Scientist: The surface this nanobody covers on bacterial ribosomal protein bL21 is mostly β-strand, with an exposed strand edge beside a hydrophobic patch.

The target is MFAIIETGGKQYRVEEGLELKVDLLKIEAGEKLDIDSVLLVDKDGDTKIGAPFIEGAKVECEVLGHSRGKKVVVFHKLPKKDARKTQGHRQDYTSIKVKSITA

The starting binder is DVQLVESGGGLVQPGGSLRLSCAASGFSDDSLYEGWFRQAPGKEREFIGAINLRRGSPFYAISEKGRFTISRDNSKNTLYLQMNSLRPEDTAVYYCAKNDPVDEENNEWYFYWGQGTLVTVSS

The two are predicted to dock like this:
Amino acid sequence: MFAIIETGGKQYRVEEGLELKVDLLKIEAGEKLDIDSVLLVDKDGDTKIGAPFIEGAKVECEVLGHSRGKKVVVFHKLPKKDARKTQGHRQDYTSIKVKSITA
Amino acid sequence: DVQLVESGGGLVQPGGSLRLSCAASGFSDDSLYEGWFRQAPGKEREFIGAINLRRGSPFYAISEKGRFTISRDNSKNTLYLQMNSLRPEDTAVYYCAKNDPVDEENNEWYFYWGQGTLVTVSS
Repeated sequence: MFAIIETGGKQYRVEEGLELKVDLLKIEAGEKLDIDSVLLVDKDGDTKIGAPFIEGAKVECEVLGHSRGKKVVVFHKLPKKDARKTQGHRQDYTSIKVKSITA
Repeated sequence: DVQLVESGGGLVQPGGSLRLSCAASGFSDDSLYEGWFRQAPGKEREFIGAINLRRGSPFYAISEKGRFTISRDNSKNTLYLQMNSLRPEDTAVYYCAKNDPVDEENNEWYFYWGQGTLVTVSS
């Protein structure tokens, strides 16, 4: 059983018990996060697909914490003098654990 | 560059038939679902049906009345919607959609939508 959800402008494939990183959310560790932007739920071949969201569907999560992503060095094709974009690019993430998928 | 291009829409008389096509390109081999939706004027978009690409069998919305059949030509990477016994209430823009993994390491999977093809059922 899995779902496709949307949060933070990105879409994710999730299943119960999965821990994943999503783009940073302003929710404290230990708090509940309910995601009702559910595009698809597959229950052992019994599939529901939303247009774009399935009404009444919900993915319940627990916020595990926040983290800063690894440093990413990016080489640009543009003028070399813009070296500050090659020093590092950090993205902040929220780790969540999927507790249940309701459709 | 993923791309979905619908075709086959047009004007058809009540009781007539029409086959819509959706050509897909640029998608990975790991896509799971490909399907059809429609949006009638002034109404919300509704799901018609889809095919599970690993199982190869189509499935349809509970409200579907059995006049529509979904099939796929894998050699052409093209999804079809055969519509029979068409009625004026079938007038809508018909969209195909396909999901695809974008970043499996980060669990990112996206639904992509075509631009739509207009079907008008009128005398």

Colleague: Every structure and binding effect here is predicted rather than measured, and numbering is sequential along each chain. The binder's CDR3 loop pairs with the backbone of target Gln11 and Arg13, while binder Tyr33, Phe37, Phe47 and Phe59 cover the patch around target Leu40, Thr47 and Ile49.

Scientist: Binder Asn99 grazes target Ile4, Asn107 pairs with target Arg13 and touches Leu20, and Trp109 pairs with target Gln11 and rests on Arg13. How does predicted affinity change with N99L+N107G+W109Y?

Colleague: It falls. No reliable pose emerges, so I can't single out one swap.

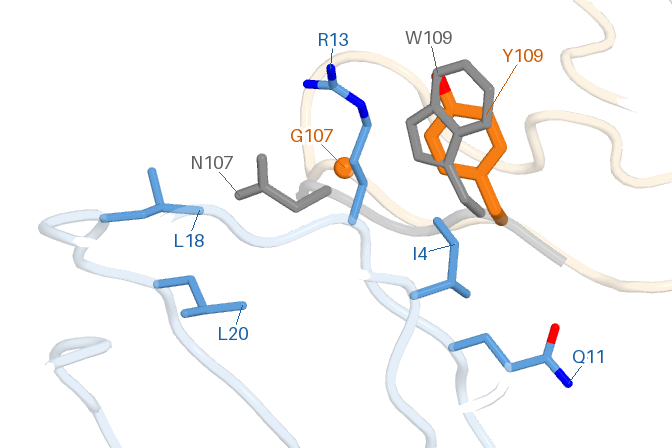
W109Y and N107G near target Gln11, Arg13 and Leu20, with old side chains gray, new ones orange and target residues blue. Throughout, dashed lines are the polar contacts of just the one model drawn; some don't hold up in repeat predictions, and the text doesn't count them.

Scientist: Binder Tyr110 lies against target Lys10 and Gln11. Would Y110K help or hurt?

Colleague: Help, by prediction, so this becomes the baseline. Lys110 only brushes target Gln11. Binder Glu108 trades its salt bridge with target Lys10 for simple packing and leaves target Tyr12. These contacts don't explain the gain.

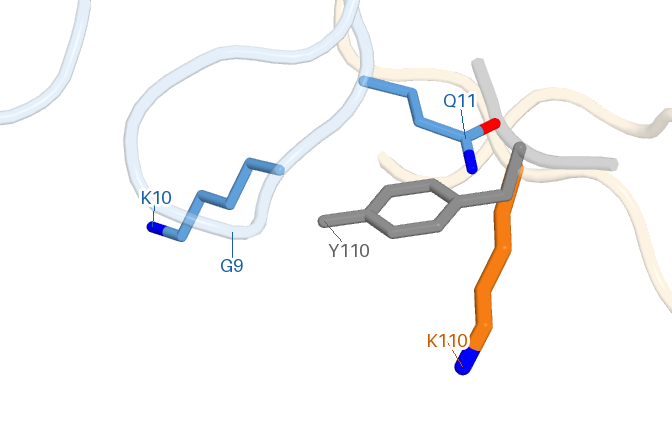
Y110K beside target Lys10 and Gln11.

Scientist: Binder Tyr33 covers target Leu40, Thr47 and Ile49 and hydrogen-bonds to Asp42 and Thr47, while Trp109 holds target Gln11 and Arg13. Explain what Y33A+W109Y does.

Colleague: It enhances predicted binding, and both swaps carry forward. Tyr109 keeps the same contacts, and Ala33 hardly reaches the patch. Binder Ala50 now meets target Thr47 and Ile49, and Phe47 meets target Lys48, though Phe59 leaves target Ile49. Removing bulk may let this face settle closer.

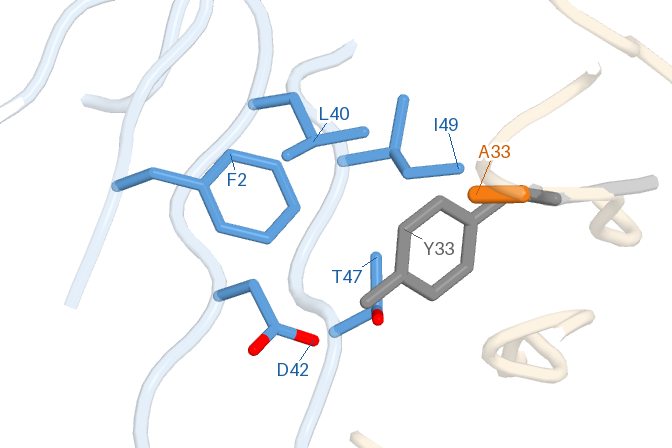
Y33A among target Leu40, Asp42, Thr47 and Ile49.

Scientist: Binder Tyr109 pairs with target Gln11 and leans on Arg13. I claim the Y109W candidate and the baseline bind about equally. True or false?

Colleague: False; it is predicted to bind far worse. Trp109 adds contact with target Ile4, but binder Ala50 and Phe47 lose their new contacts. Perhaps the larger ring prevents that closer fit.

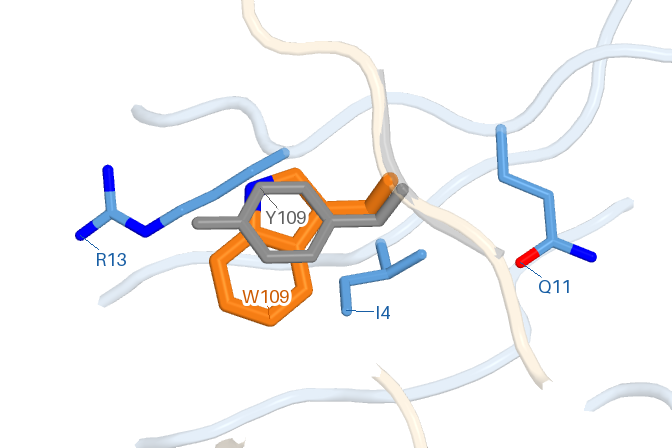
Y109W near target Ile4, Gln11 and Arg13.

Scientist: Binder Leu32 touches target Phe2 and Arg13, Tyr109 holds the strand edge, and Phe111 covers target Leu39, Leu40 and Ile49. True or false: L32Y+Y109H+F111S would boost affinity.

Colleague: False; computed affinity drops steeply. Tyr32 gains a hydrogen bond to target Arg13, Ser111 gains one to target Gln11, and His109 keeps the backbone pairing, but the pose shifts. The new bonds probably can't replace the lost hydrophobic packing.

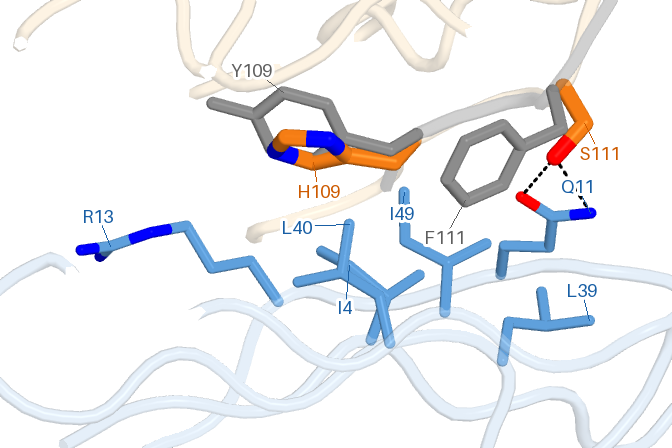
F111S and Y109H with target Gln11, Leu39, Leu40 and Ile49.

Scientist: Binder Arg55 touches target Gly45 and bonds to the backbone of Asp44, and Tyr109 sits on target Arg13. Is binding preserved with R55E+Y109L?

Colleague: No, it's greatly reduced in the prediction, with no dependable pose. Glutamate may be repelled by target Asp44, and leucine lacks a flat face for the arginine, but neither effect is isolated.

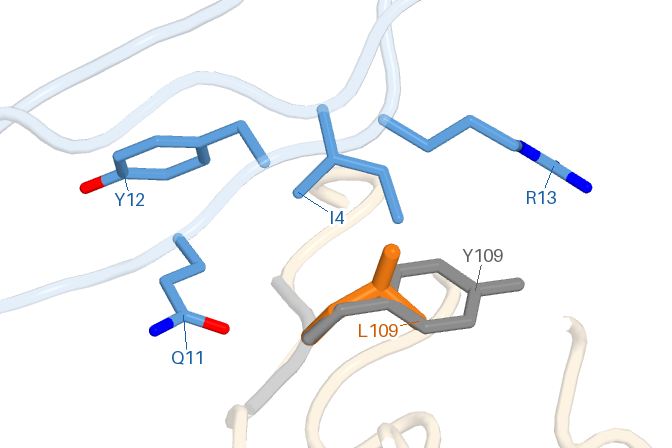
Y109L beside target Gln11, Tyr12 and Arg13.

Scientist: Binder Ala33 skims the patch, and Glu108 touches target Lys10. Describe the change from A33F+E108Q.

Colleague: Predicted affinity falls sharply. Phe33 reaches target Phe2, Leu40 and Thr47, and Gln108 moves to target Tyr12. Binder Ala50 loses its contacts, so the ring may be propping the surfaces apart.

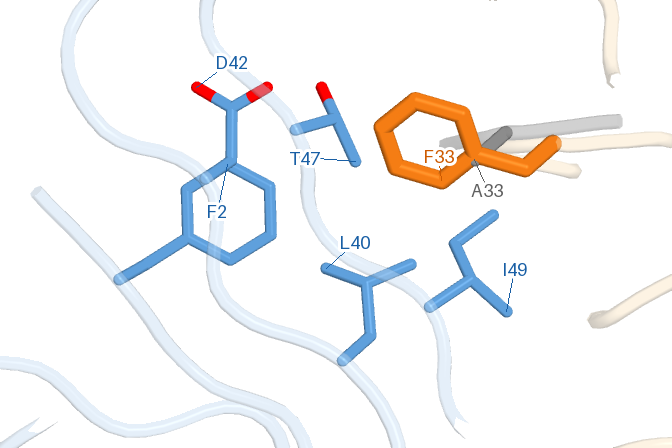
A33F among target Phe2, Leu40 and Thr47.

Scientist: Binder Ser28 has no consistent contact, and Glu108 rests on target Lys10. Would S28T+E108Q help or hurt?

Colleague: Hurt, as modelled. Thr28 finds no steady partner either, Gln108 again moves to target Tyr12, and binder Phe37 picks up target Gly50. Losing a negative charge near the lysine may be the cost.

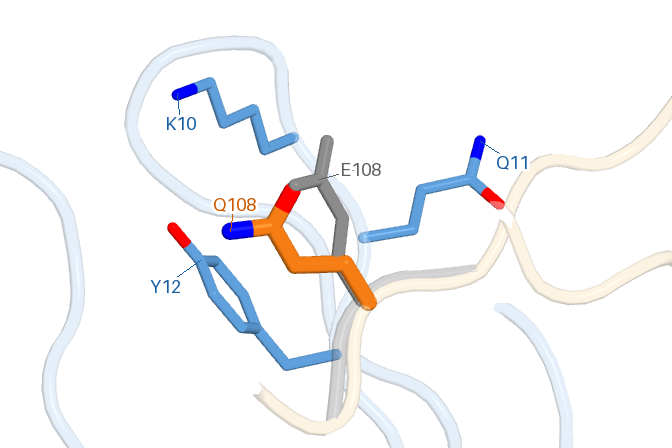
E108Q near target Lys10 and Tyr12.

Scientist: Binder Asn52 hydrogen-bonds to target Asp42, Arg55 to the backbone of target Asp44, and both touch target Gly45. What does N52L+R55H do to binding?

Colleague: It severely impairs predicted binding and leaves the pose uncertain. This acidic stretch probably prefers the original hydrogen-bond donors and positive charge.

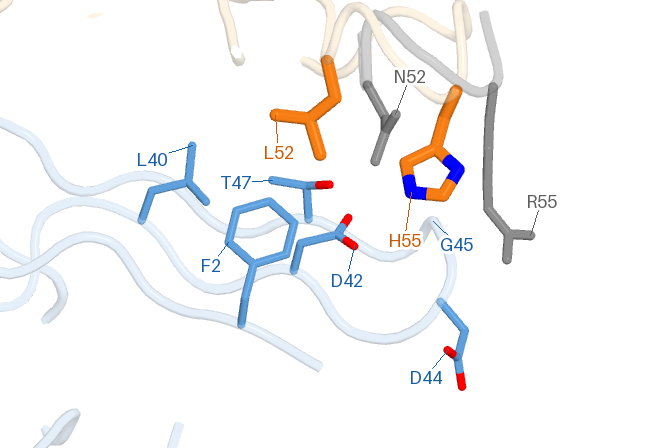
N52L and R55H near target Asp42, Asp44 and Gly45.

Scientist: Binder Glu108 meets target Lys10, and Tyr109 meets target Gln11 and Arg13. Suppose I claim E108Q+Y109W binds about as well as the baseline.

Colleague: False; it is expected to bind far worse. There is no trustworthy pose to interpret, though the result agrees with Y109W alone.

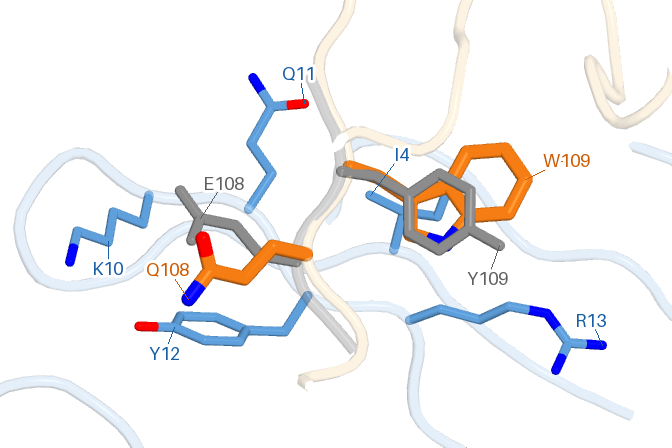
Y109W and E108Q along target Lys10, Gln11, Tyr12 and Arg13.

Scientist: Binder Ala50 nestles against target Thr47 and Ile49. True or false: A50L would raise affinity.

Colleague: False; predicted affinity goes far down, and no clear pose remains. Leucine likely overfills a space that suits a methyl group.

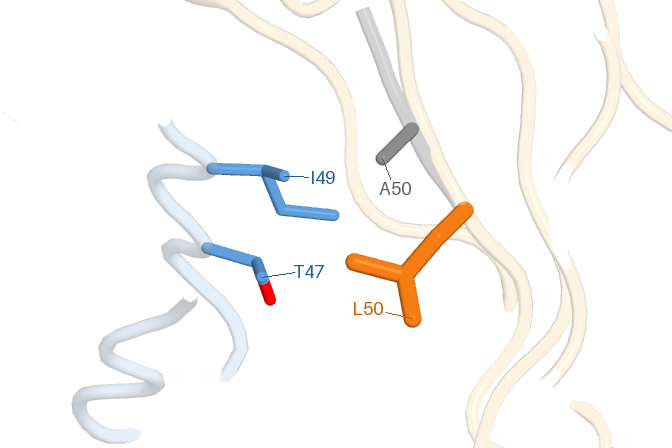
A50L facing target Thr47 and Ile49.

Scientist: Binder Ala33 grazes the patch, while Glu108 and Tyr109 line target Lys10, Gln11 and Arg13. Does binding survive A33F+E108Q+Y109W intact?

Colleague: No, modelled binding is reduced. Phe33 covers target Leu40 and Thr47, Gln108 touches target Tyr12, Trp109 keeps the strand contacts, and binder Ala50 disengages. The loss is milder than with either ring plus E108Q, hinting that the rings suit each other.

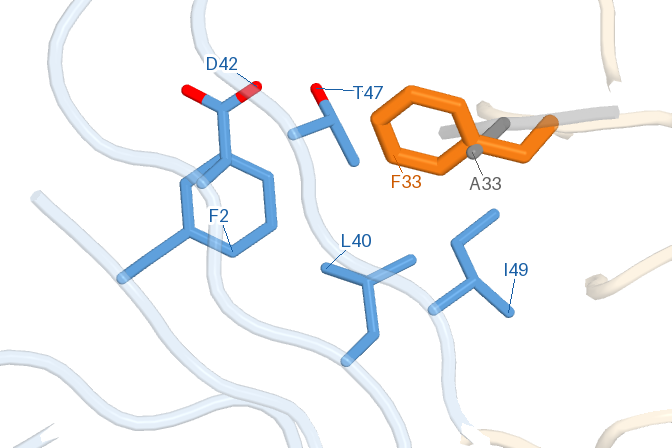
A33F beside target Leu40, Thr47 and Ile49.

Scientist: Take binder Ala33 alone, just within reach of target Leu40, Thr47 and Ile49. What happens to affinity with A33F?

Colleague: Predicted affinity falls heavily. Phe33 meets target Phe2, Leu40 and Thr47, and binder Phe59 regains target Ile49, but Ala50 loses its contacts and Phe47 leaves target Lys48. In this setting, the ring alone seems enough to spoil the fit.

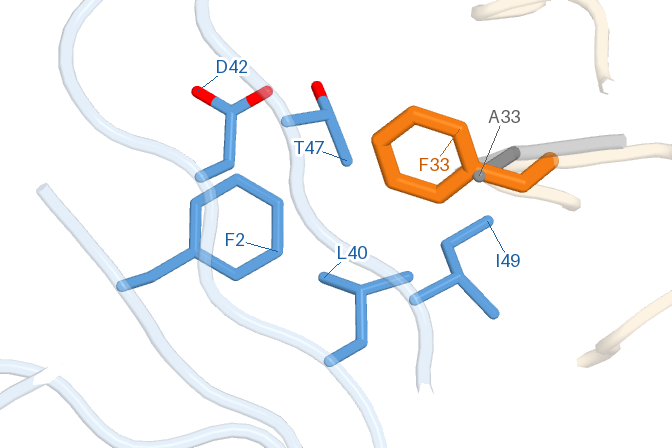
A33F with target Phe2, Leu40, Thr47 and Ile49.

Scientist: Binder Ala33 skims the patch, Asn99 brushes target Ile4 and Leu40, and Tyr109 holds target Gln11 and Arg13. Would A33F+N99L+Y109W help or hurt?

Colleague: The prediction says help, making this the baseline. Phe33 covers target Leu40 and Thr47, Leu99 presses on target Ile4, and Trp109 keeps the strand contacts. Binder Ala50 disengages, but Phe59 regains target Ile49, Asn107 meets target Leu20, and Arg55 bonds to the backbone of target Gly45. Leucine may complete a hydrophobic surface with the two rings, though no candidate tests it alone.

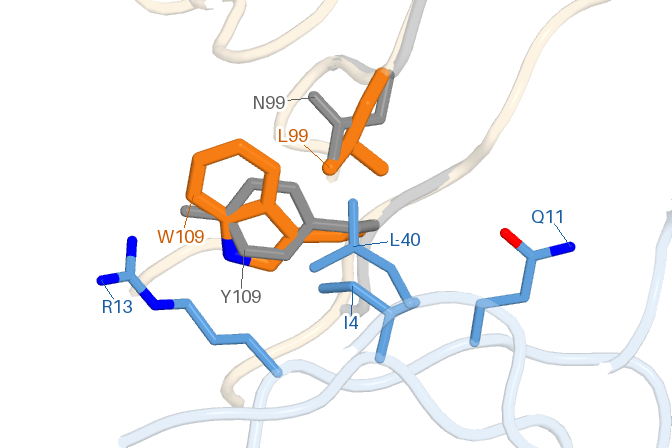
Y109W and N99L near target Ile4, Gln11, Arg13 and Leu40.

Scientist: Binder Asn107 pairs with the backbone of target Arg13 and lies against Leu20. Explain the effect of N107G.

Colleague: It strongly impairs computed binding. The backbone bond stays, but the contact with target Leu20 goes. Glycine probably costs both packing and loop rigidity.

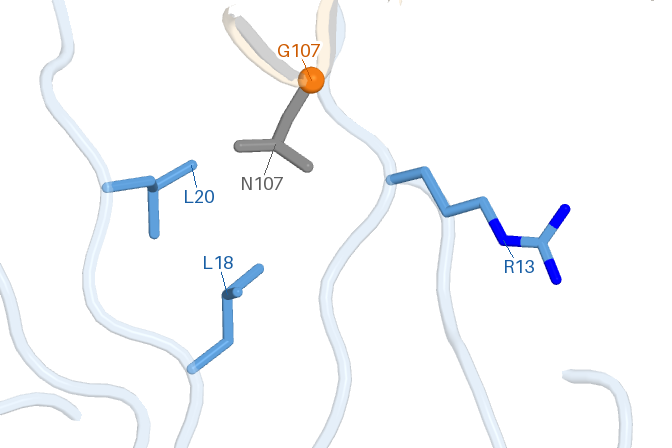
N107G near target Arg13, Leu18 and Leu20.

Scientist: Binder Phe33 covers target Leu40 and Thr47, Asn107 touches target Leu20, and Trp109 rests on target Arg13. F33V+N107G+W109Y roughly matches the baseline: true or false?

Colleague: False; predicted binding is far weaker. Val33 reaches only target Leu40, which binder Phe111 leaves, and Gly107 loses target Leu20. Tyr109 adds target Ile4, and binder Asn52 bonds to target Thr47. Since N107G is so costly alone, the other swaps' share is unclear.

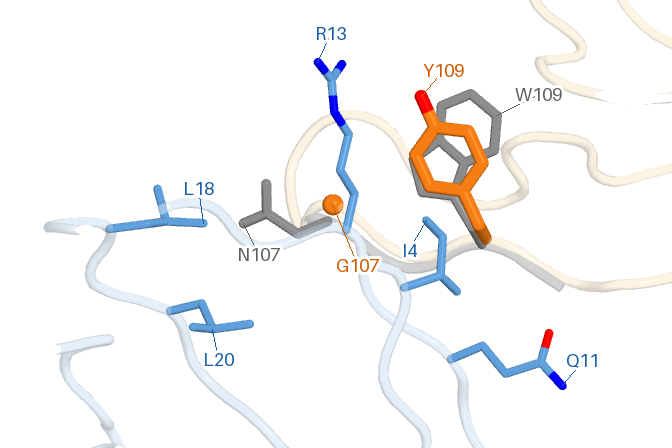
W109Y and N107G with target Ile4, Arg13 and Leu20.

Scientist: With binder Phe33 still on target Leu40 and Thr47, is it true that F33S would boost affinity?

Colleague: No, expected affinity plunges. Ser33 scarcely reaches target Leu40, and binder Arg55 loses its bond to target Gly45. A small polar group likely leaves the patch poorly covered here.

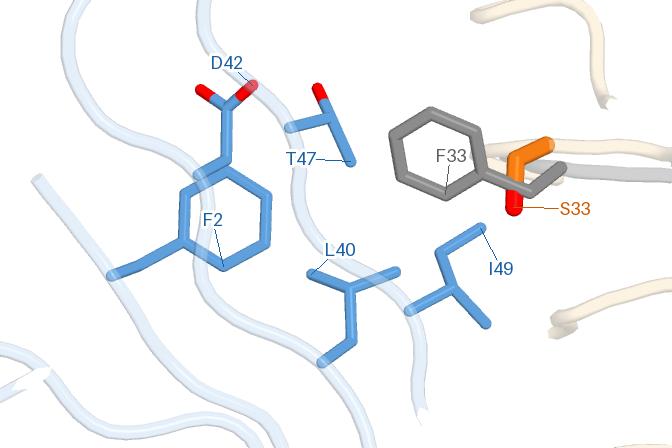
F33S facing target Leu40 and Thr47.

Scientist: Which design is best overall?

Colleague: The one differing from the start by Y33F+N99L+Y110K. It is predicted to bind far better than the starting binder, with a confidently modelled interface.

Its sequence is DVQLVESGGGLVQPGGSLRLSCAASGFSDDSLFEGWFRQAPGKEREFIGAINLRRGSPFYAISEKGRFTISRDNSKNTLYLQMNSLRPEDTAVYYCAKLDPVDEENNEWKFYWGQGTLVTVSS

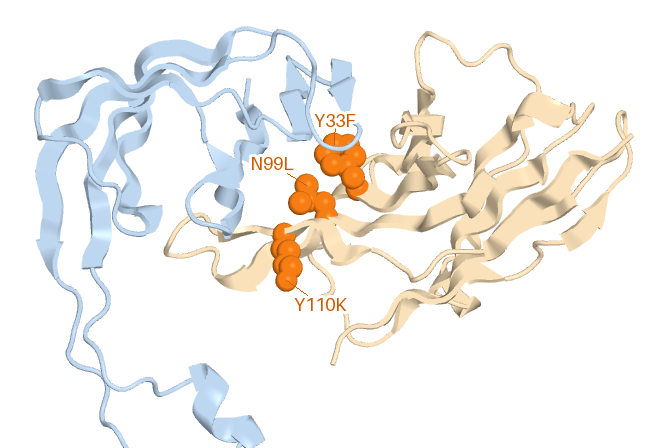
The whole final complex, with the target pale blue, the binder pale orange and the side chains changed by Y33F+N99L+Y110K as orange spheres.

Scientist: So what does this target want from a binder?

Colleague: The predictions favor backbone bonds from binder positions 107, 109 and 111 to target Arg13 and Gln11, with Asn107 reaching target Leu20 and an acidic Glu108 near target Lys10. Lysine is preferred to tyrosine at binder 110. The patch wants aromatic cover from binder Phe37, Phe47, Phe59 and Phe111, and the acidic stretch appears to want donors such as binder Asn52 and Arg55.

Binder positions 33, 99 and 109 are best chosen together: alanine, asparagine and tyrosine form one favorable set, and phenylalanine, leucine and tryptophan a better one. The predictions disfavor the partial switches tried from the first set toward the second, leucine at 50 in the first, and glycine at 107 or serine at 33 in the second.